Editing a nanobody against a cupin

The target is a cupin from Alphaproteobacteria.

Target sequence: MAEQQYAKSGKPLGPIGTTILFENEHIRVWDISLPPKGHQPLHEHHHPYLIVPVSEGTSVMRWEDGHERQLVDVPGEVKYREASGGPHELFNLEDTEFKSILVEIKSAGSPK

Starting nanobody, numbered sequentially rather than by an antibody scheme: EVQLVESGGGLVQAGGSLRLSCVASGIGNRLEEMAWYRQPPGNERDWVATIENGNTTYADSVKGRFTVSRDNAKNTLYLQMNSLEPEDTATYYCWDESLDIWGQGTLVTVSS

Modelled complex:
């Protein structure tokens, strides 16, 4: 387990989230919290995951190839994503705190 | 099984317009996290546009000229391309980012 992980581009990767809330052999649950106008540095998912906004507002995901996705966060919505888009970062566009719950699916019984 | 099929490509003169379609099969209403990419001859795929919950984001090179829309009843994502330039020549792909599924592409050639 390396101390520092790197993208294929050579750029350093930060953690998937802020705090691990729960973990077993099947899943890992993260809290993702950002201050007003905050930024989550470049990170990369290696497992399929669910993401559930807790705060409402707007945020932007940005990938290394330059594509962006503006998100409108609706508390309680659940979205499933494959771990395939490569490294990205996240920007909180609001003057209030950003908070989401992310559930990684890691076990042998999880998706591919 | 989920499939994406692009169509509508062809040869057009500079200044012209084309509308591309991406028809999804095996996906109910899964056109919520979609993107258009293009691959110019001999180059890497470049991001064109993203749609997420009706929110659209565009690469700077196409802003004001391209518009993404969707028809959920037909399970179809559209890319309206106006004021086409020779630099827009590429194979255009739609991508379901949440499921990591790509179409086979449709070729657009813009003659000078």
């Amino acid at each position: 387990m390396a101390e520092q992980q790197y993208a294929k581009s050579g750029k350093p990767l930060g953690p998937i989230g802020t705090t691990i809330l729960f973990e077993n052999e099947h899943i890992r649950v993260w809290d993702i919290s950002l201050p007003p106008k905050g930024h989550q540095p470049l990170h990369e998912h290696h497992h399929p995951y669910l993401i559930v906004p807790v705060s409402e507002g707007t945020s932007v995901m940005r990938w290394e190839d330059g594509h962006e996705r503006q998100l409108v966060d609706v508390p309680g919505e659940v979205k499933y994503r494959e771990a395939s888009g490569g490294p990205h970062e996240l920007f909180n566009l609001e003057d209030t705190e950003f908070k989401s719950i992310l559930v990684e699916i890691k076990s042998a019984g999880s998706p591919k | 099984e989920v499939q994406l099929v692009e169509s509508g490509g062809g040869l057009v003169q500079a200044g012209g317009s084309l509308r591309l379609s991406c028809v999804a099969s095996g996906i109910g209403n899964r056109l919520e996290e979609m993107a258009w990419y293009r691959q110019p001859p001999g180059n890497e795929r470049d991001w064109v546009a993203t749609i997420e919950n009706g929110n659209t984001t565009y690469a700077d090179s196409v802003k004001g000229r391209f518009t993404v829309s969707r028809d959920n009843a037909k399970n179809t994502l559209y890319l309206q391309m106006n004021s086409l330039e020779p630099e827009d020549t590429a194979t255009y792909y739609c991508w379901d980012e949440s499921l990591d599924i790509w179409g086979q592409g449709t070729l657009v050639t813009v003659s000078s």

All structures here are computer models, and the binding outcomes are predictions drawn from them, not measurements.

The first mutant combines T50R and T57G in the nanobody's CDR2, and it ranks lower than the starting design. In that parent, T50 hydrogen-bonds to the backbone of target E68 and rests against target R69, while T57 only grazes the same strand. The mutant cannot be placed reliably on the target. An arginine beside R69 could be repelled, and a glycine could loosen the binder's backbone, but the two effects cannot be separated.

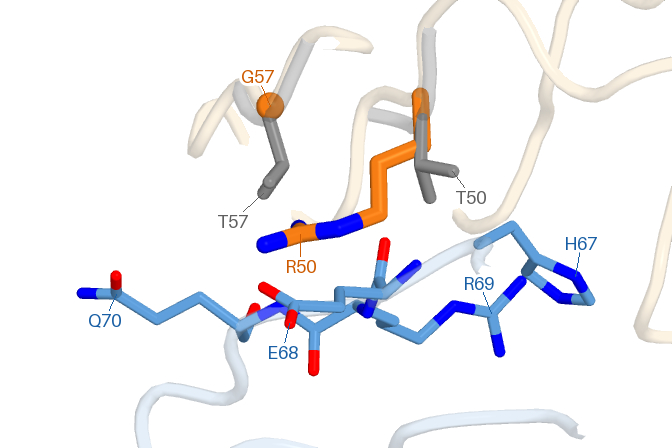
T50R and T57G laid onto the parent's pose near target H67, E68, R69 and Q70, with old side chains gray, new ones orange and target residues blue. In every panel, a dashed line is a polar contact in that particular model; the text counts only contacts that most of the models share.

T57V on its own ranks higher and becomes the parent. Valine has threonine's branched shape with a methyl in place of the hydroxyl, and it settles against target Q70 and V72, where threonine made little contact. A nonpolar group plausibly suits the surface of V72. The pose also shifts: framework W47 moves from target H67 and E68 to R69 and Q70, and binder N55 gains a hydrogen bond to target E77.

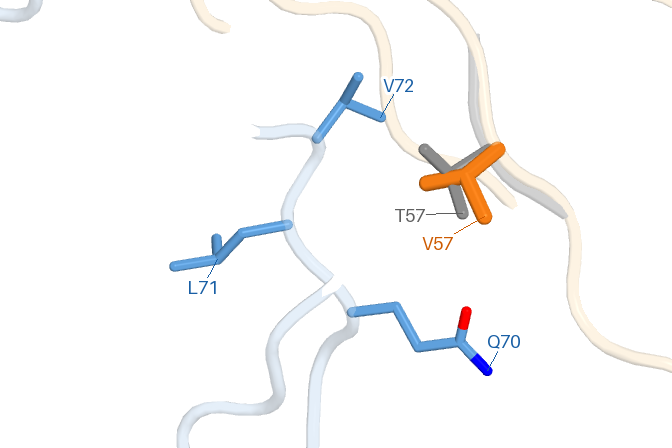
T57V beside target Q70, L71 and V72, with the old binder laid onto the new pose.

Pairing A35F in CDR1 with L99M in CDR3 gives a mutant that ranks far lower. Both original residues were marginal at the interface, A35 near target R69 and L99 near target E82 and S84. With no dependable pose for the mutant, the contacts do not explain the drop, though a phenylalanine ring may be too large for the space alanine occupied.

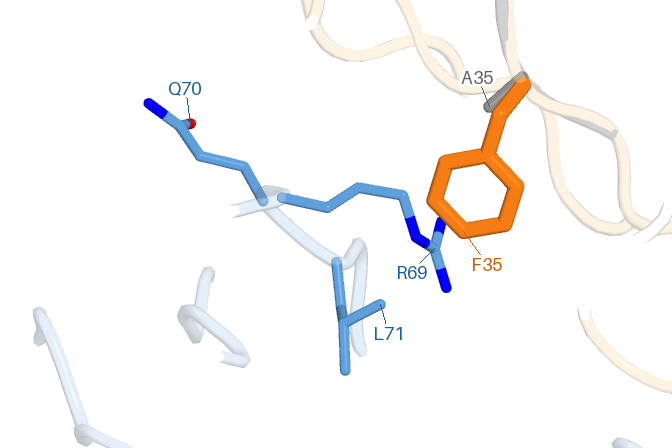
A35F laid onto the parent's pose near target R69, Q70 and L71.

Next comes S98D in CDR3, which ranks far below the parent. Binder S98 lies against target Y80, hydrogen-bonds to its backbone, and forms a backbone-to-backbone bond with target E82. Aspartate lacks serine's hydroxyl donor, so it may be unable to keep that arrangement, and the model finds no convincing alternative in this parent.

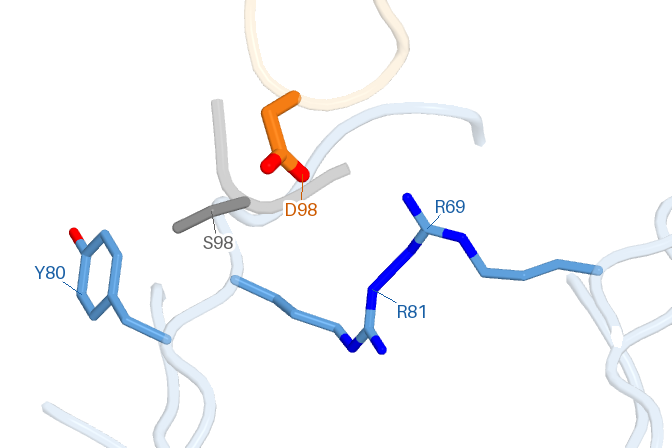
S98D near target R69, Y80 and R81.

The following mutant makes S98D together with N55R in CDR2. It ranks higher, and both edits are carried forward. Binder N55 touched target V72 and hydrogen-bonded to E77; R55 bonds to the V72 backbone and forms a salt bridge with E77. D98 leaves target Y80 for the adjoining loop, making hydrogen bonds with E82, S84 and G85, while framework Y37 gains a bond to the backbone of target E68. Since S98D alone ranked far lower, the arginine seems to change what position 98 can accept. An edit's effect can depend on the rest of the binder.

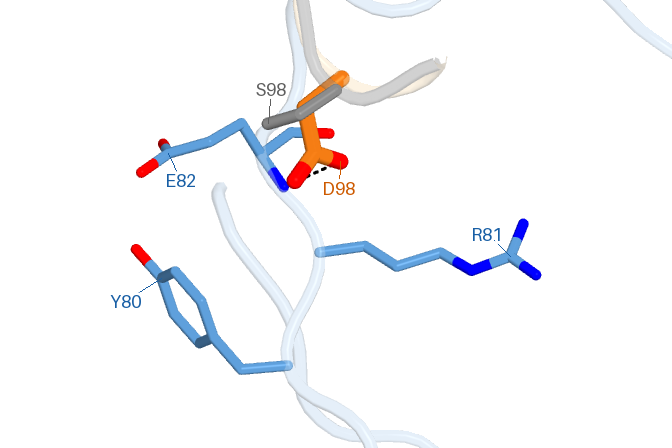
S98D beside target Y80, R81 and E82, with the old binder laid onto the new pose.

With N53T in CDR2 and D100E in CDR3, the design ranks much lower. The parent's N53 hydrogen-bonds to the backbone of target V78, and its D100 sits against target G85. Threonine has a shorter reach than asparagine and glutamate a longer one than aspartate, so either could spoil a close fit. The mutant's placement is too uncertain to say which.

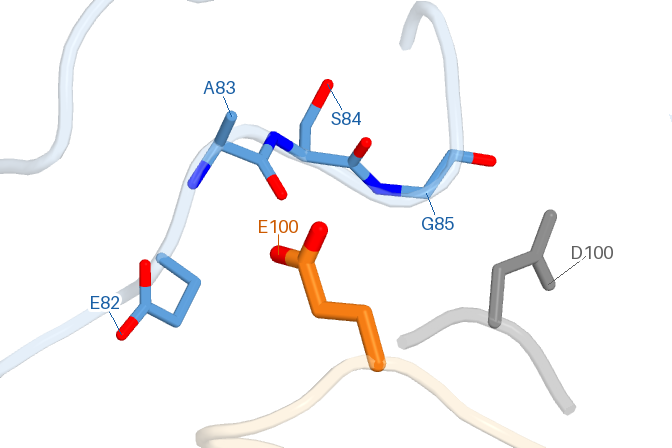
D100E near target E82, A83, S84 and G85.

E52Q, a single edit in CDR2, also ranks far lower. Binder E52 forms salt bridges with three basic target residues, R69, K79 and R81. Glutamine keeps nearly the same size and shape but removes the charge, and the model no longer settles on a pose. That points to the negative charge as the useful property here.

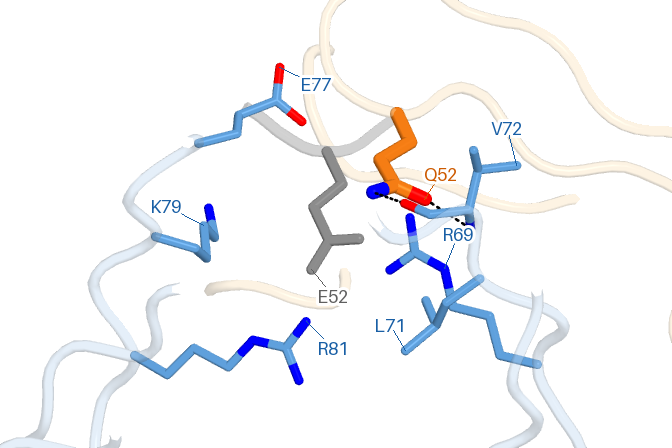
E52Q among target R69, L71, V72, E77, K79 and R81.

E33N in CDR1 ranks above the parent and replaces it. Binder E33 had salt bridges to the target's basic residues in the starting design, but by now it only skims K79 and Y80. The shorter, neutral N33 hydrogen-bonds to the backbone of target Y80, and binder N53 switches its bond from the V78 backbone to that of Y80. The gain may come from the new bond or from removing a charge that had lost its partners.

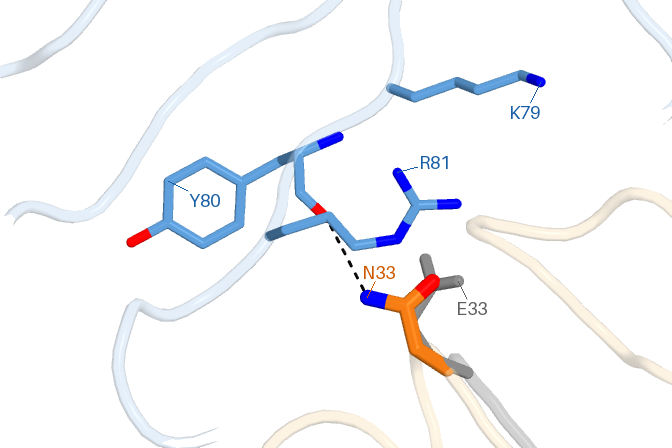
E33N beside target K79, Y80 and R81.

The mutant carrying N53R and D98E ranks far lower. R53 gives up the bond to target Y80, instead meeting E77 and the V78 backbone. E98 keeps a backbone bond with target E82 but loses those D98 made to S84 and G85. The pose shifts, costing binder N33 its bond to Y80 and binder E52 its salt bridge with R81. Both new side chains are longer and may push the binder out of register, though neither is tested alone.

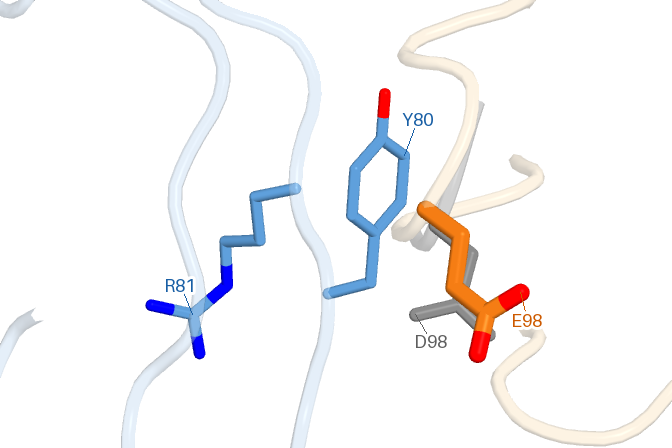
D98E near target Y80 and R81, with the old binder laid onto the new pose.

L99K leaves the ranking essentially unchanged, so the parent stays. Binder L99 only brushes target S84, and lysine makes no lasting contact. When a greasy side chain can be swapped for a charged one with so little effect, it is probably exposed to solvent.

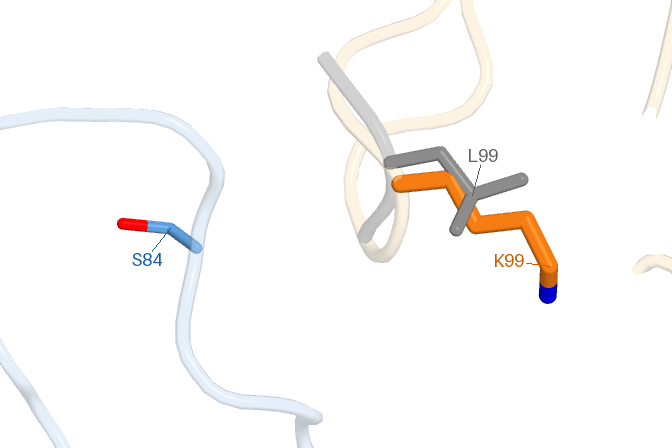
L99K near target S84.

E32L in CDR1, combined with the reversion R55N, ranks about level with the parent and is not kept. Binder E32 had no persistent contact, and leucine just reaches target Y80. N55 loses the arginine's bond to the V72 backbone but still engages target E77, now through a hydrogen bond. It also removes a positive charge from beside target K79, which may offset the loss. Arginine is therefore not the only workable partner for E77, at least alongside L32.

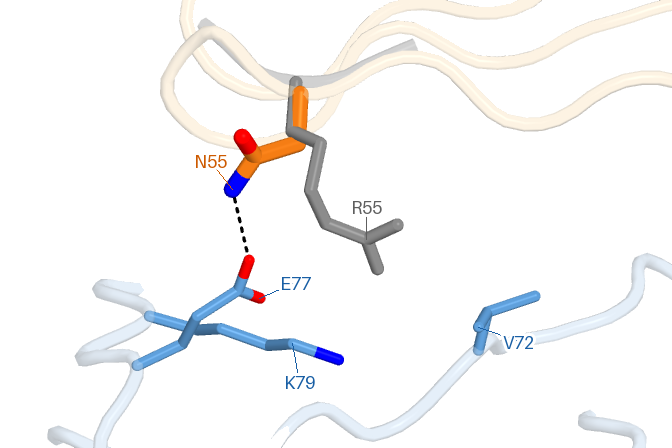
R55N beside target V72, E77 and K79.

For R55S, the result is a far lower rank. The arginine's contacts with target V72 and E77 are at stake again, and this time no trustworthy pose emerges. Serine is polar but shorter than asparagine, so it may simply fail to reach E77.

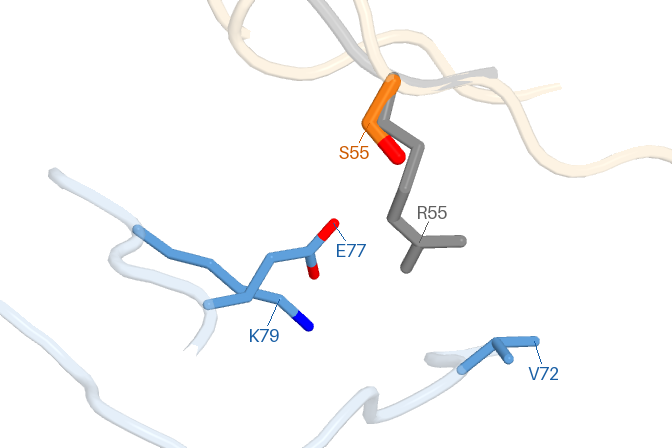
R55S laid onto the parent's pose near target V72, E77 and K79.

Trimming two side chains with N33G and L99A makes no real difference to the rank, and the parent is retained. G33 loses the bond to the backbone of target Y80 and only grazes R81, while A99 is as peripheral as leucine was. Binder N53 turns from Y80 to target E77 and V78. Those new contacts may compensate, but the N33 hydrogen bond evidently is dispensable in this setting.

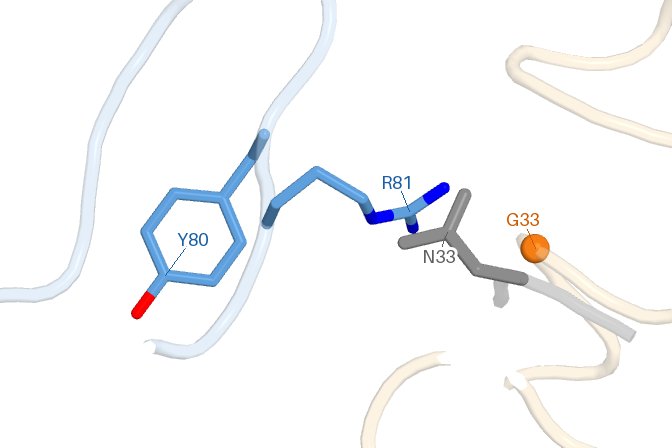
N33G near target Y80 and R81.

N33L with L99K ranks higher, and this mutant becomes the parent. L33 trades the bond to target Y80 for contact with R81, whose long side chain offers a hydrocarbon stretch for leucine to lean on. K99 remains at the fringe near target S84. Because L99K alone made no difference on the same parent, leucine 33 is the likely source of the gain. It comes even though binder E52 loses its salt bridges with R69 and K79, keeping the one with R81.

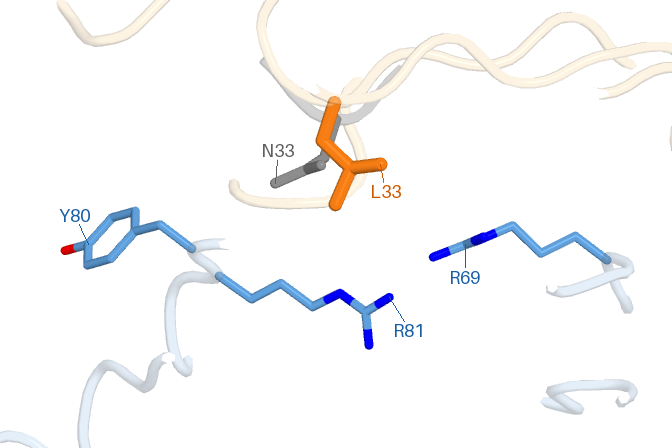
N33L beside target R69, Y80 and R81.

Replacing two CDR3 aspartates, through D98G and D100V, sends the design far lower in rank. Binder D98 lay against target R81 and E82 and hydrogen-bonded to the E82 backbone; glycine retains only a backbone bond to S84. V100 makes closer contact with target G85 than D100 did. The lost side chain at 98 is a plausible cause, but the pair also removes two negative charges and may make the loop more flexible.

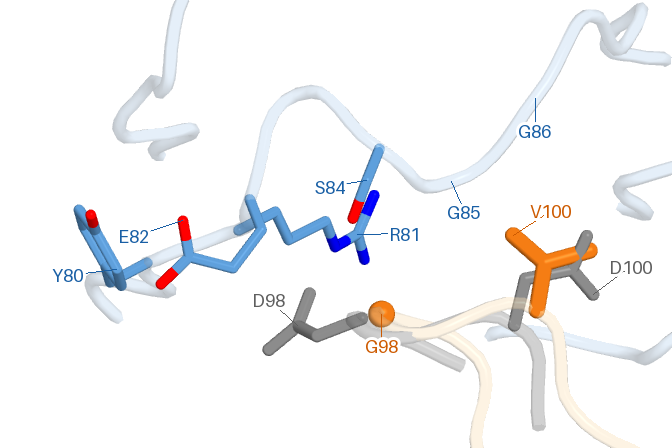
D98G and D100V along target Y80, R81, E82, S84, G85 and G86.

V57A in CDR2 plus E97M in CDR3 ranks far beneath the parent. Binder V57 covers target V72, and E97 lies against target W63 while forming a salt bridge with R69. Alanine offers less nonpolar surface, and methionine cannot pair with an arginine's charge. Either loss could explain why the model cannot place this mutant with any certainty.

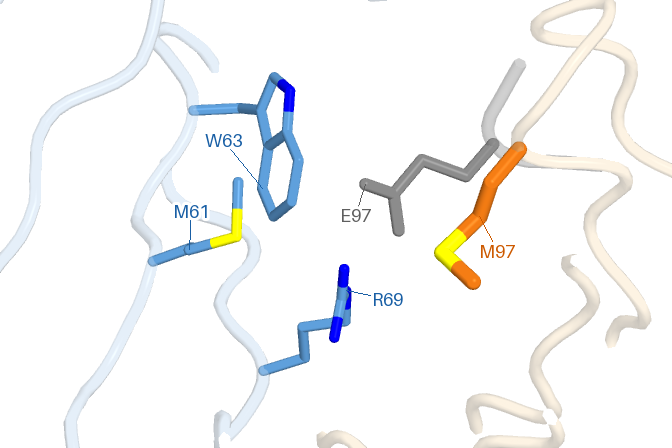
E97M laid onto the parent's pose near target M61, W63 and R69.

An aromatic edit, R55Y, ranks far lower. The arginine's bond to the backbone of target V72 and its salt bridge with E77 disappear, and tyrosine finds no stable contact in exchange. Framework Y37 and W102 also lose contact with target E68 and H67, respectively. The rigid ring seems unable to bring its hydroxyl to where the flexible arginine reached.

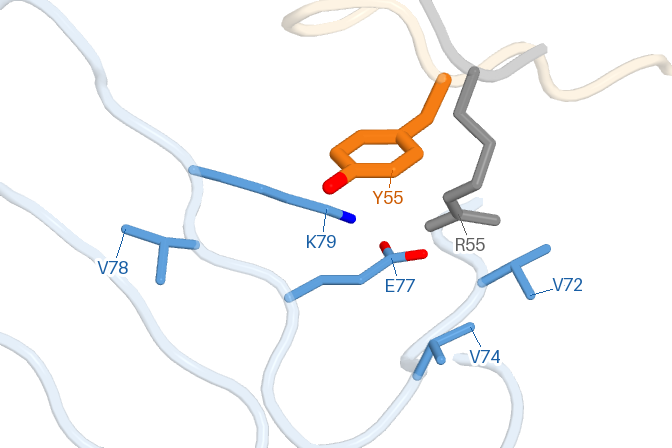
R55Y near target V72, V74, E77, V78 and K79.

R55W likewise ranks much lower than the parent. Tryptophan does lie against target V72, but it makes neither of the arginine's polar interactions. The pose shifts, and framework Y37 leaves target E68 to hydrogen-bond with D65 and H67. Covering V72 with a large ring apparently does not make up for leaving E77 unpartnered.

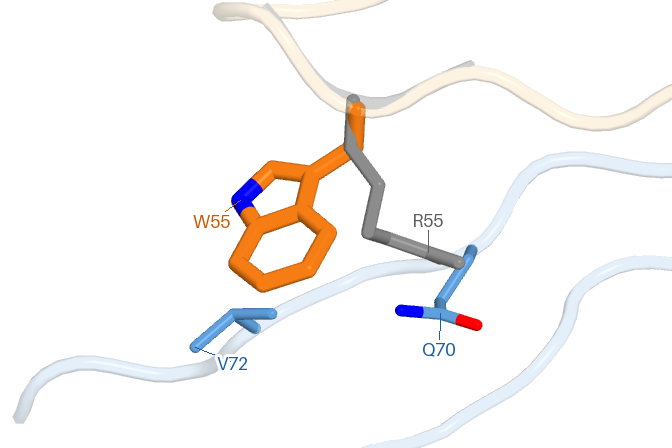
R55W near target Q70 and V72, with the old binder laid onto the new pose.

E52V ranks far lower. In this parent, binder E52 rests against target K79 and forms a salt bridge with R81. Valine is short and uncharged, and the mutant has no well-defined pose. Together with E52Q, this suggests that the acid matters even when only one of its salt bridges remains.

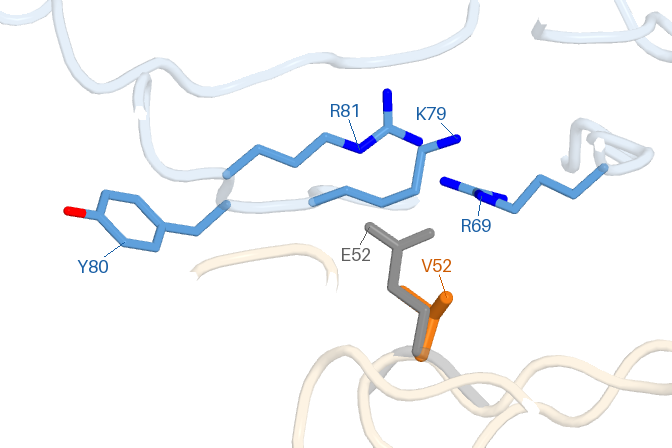
E52V laid onto the parent's pose near target R69, K79, Y80 and R81.

The best design overall is the parent produced by N33L and L99K. It differs from the start by E33L, N55R, T57V, S98D and L99K, ranks far higher, and has a confidently predicted interface.

Final sequence: EVQLVESGGGLVQAGGSLRLSCVASGIGNRLELMAWYRQPPGNERDWVATIENGRTVYADSVKGRFTVSRDNAKNTLYLQMNSLEPEDTATYYCWDEDKDIWGQGTLVTVSS

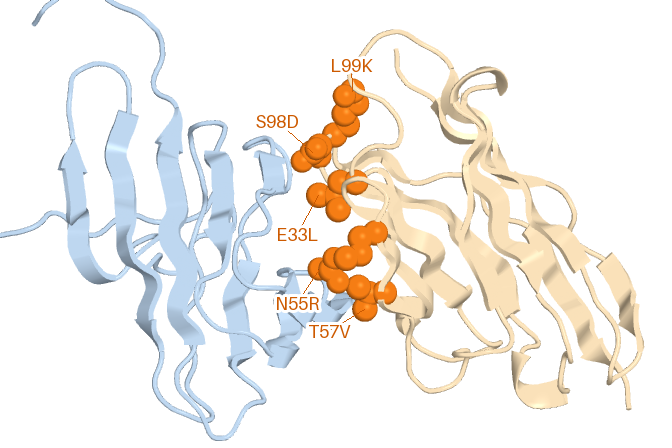
The whole final complex, with the target pale blue, the binder pale orange and the side chains that differ from the start as orange spheres.

Against this target, the predictions favor a binder that meets the basic surface of R69, K79 and R81 with well-placed acids. Glutamate at binder position 52 has the clearest support, while E97, paired with R69, was changed only alongside another edit. Position 55 needs a polar side chain that can reach target E77, with arginine or asparagine serving and serine or aromatic rings ranking far lower. Nonpolar contact is favored from V57 to target V72 and from L33 to target R81. Aspartate at 98 fits the target's E82 to S84 loop, although it helped only when introduced with R55. Binder Y37, W47, W95 and W102 cover the target's W63 and H67 to Q70 in the model but were never varied, and position 99 accepts quite different side chains. The predictions argue against neutralizing position 52 or leaving target E77 without a partner and, less firmly because the edits came in pairs, against changing binder N53 or enlarging the side chains at 35, 50 and 98.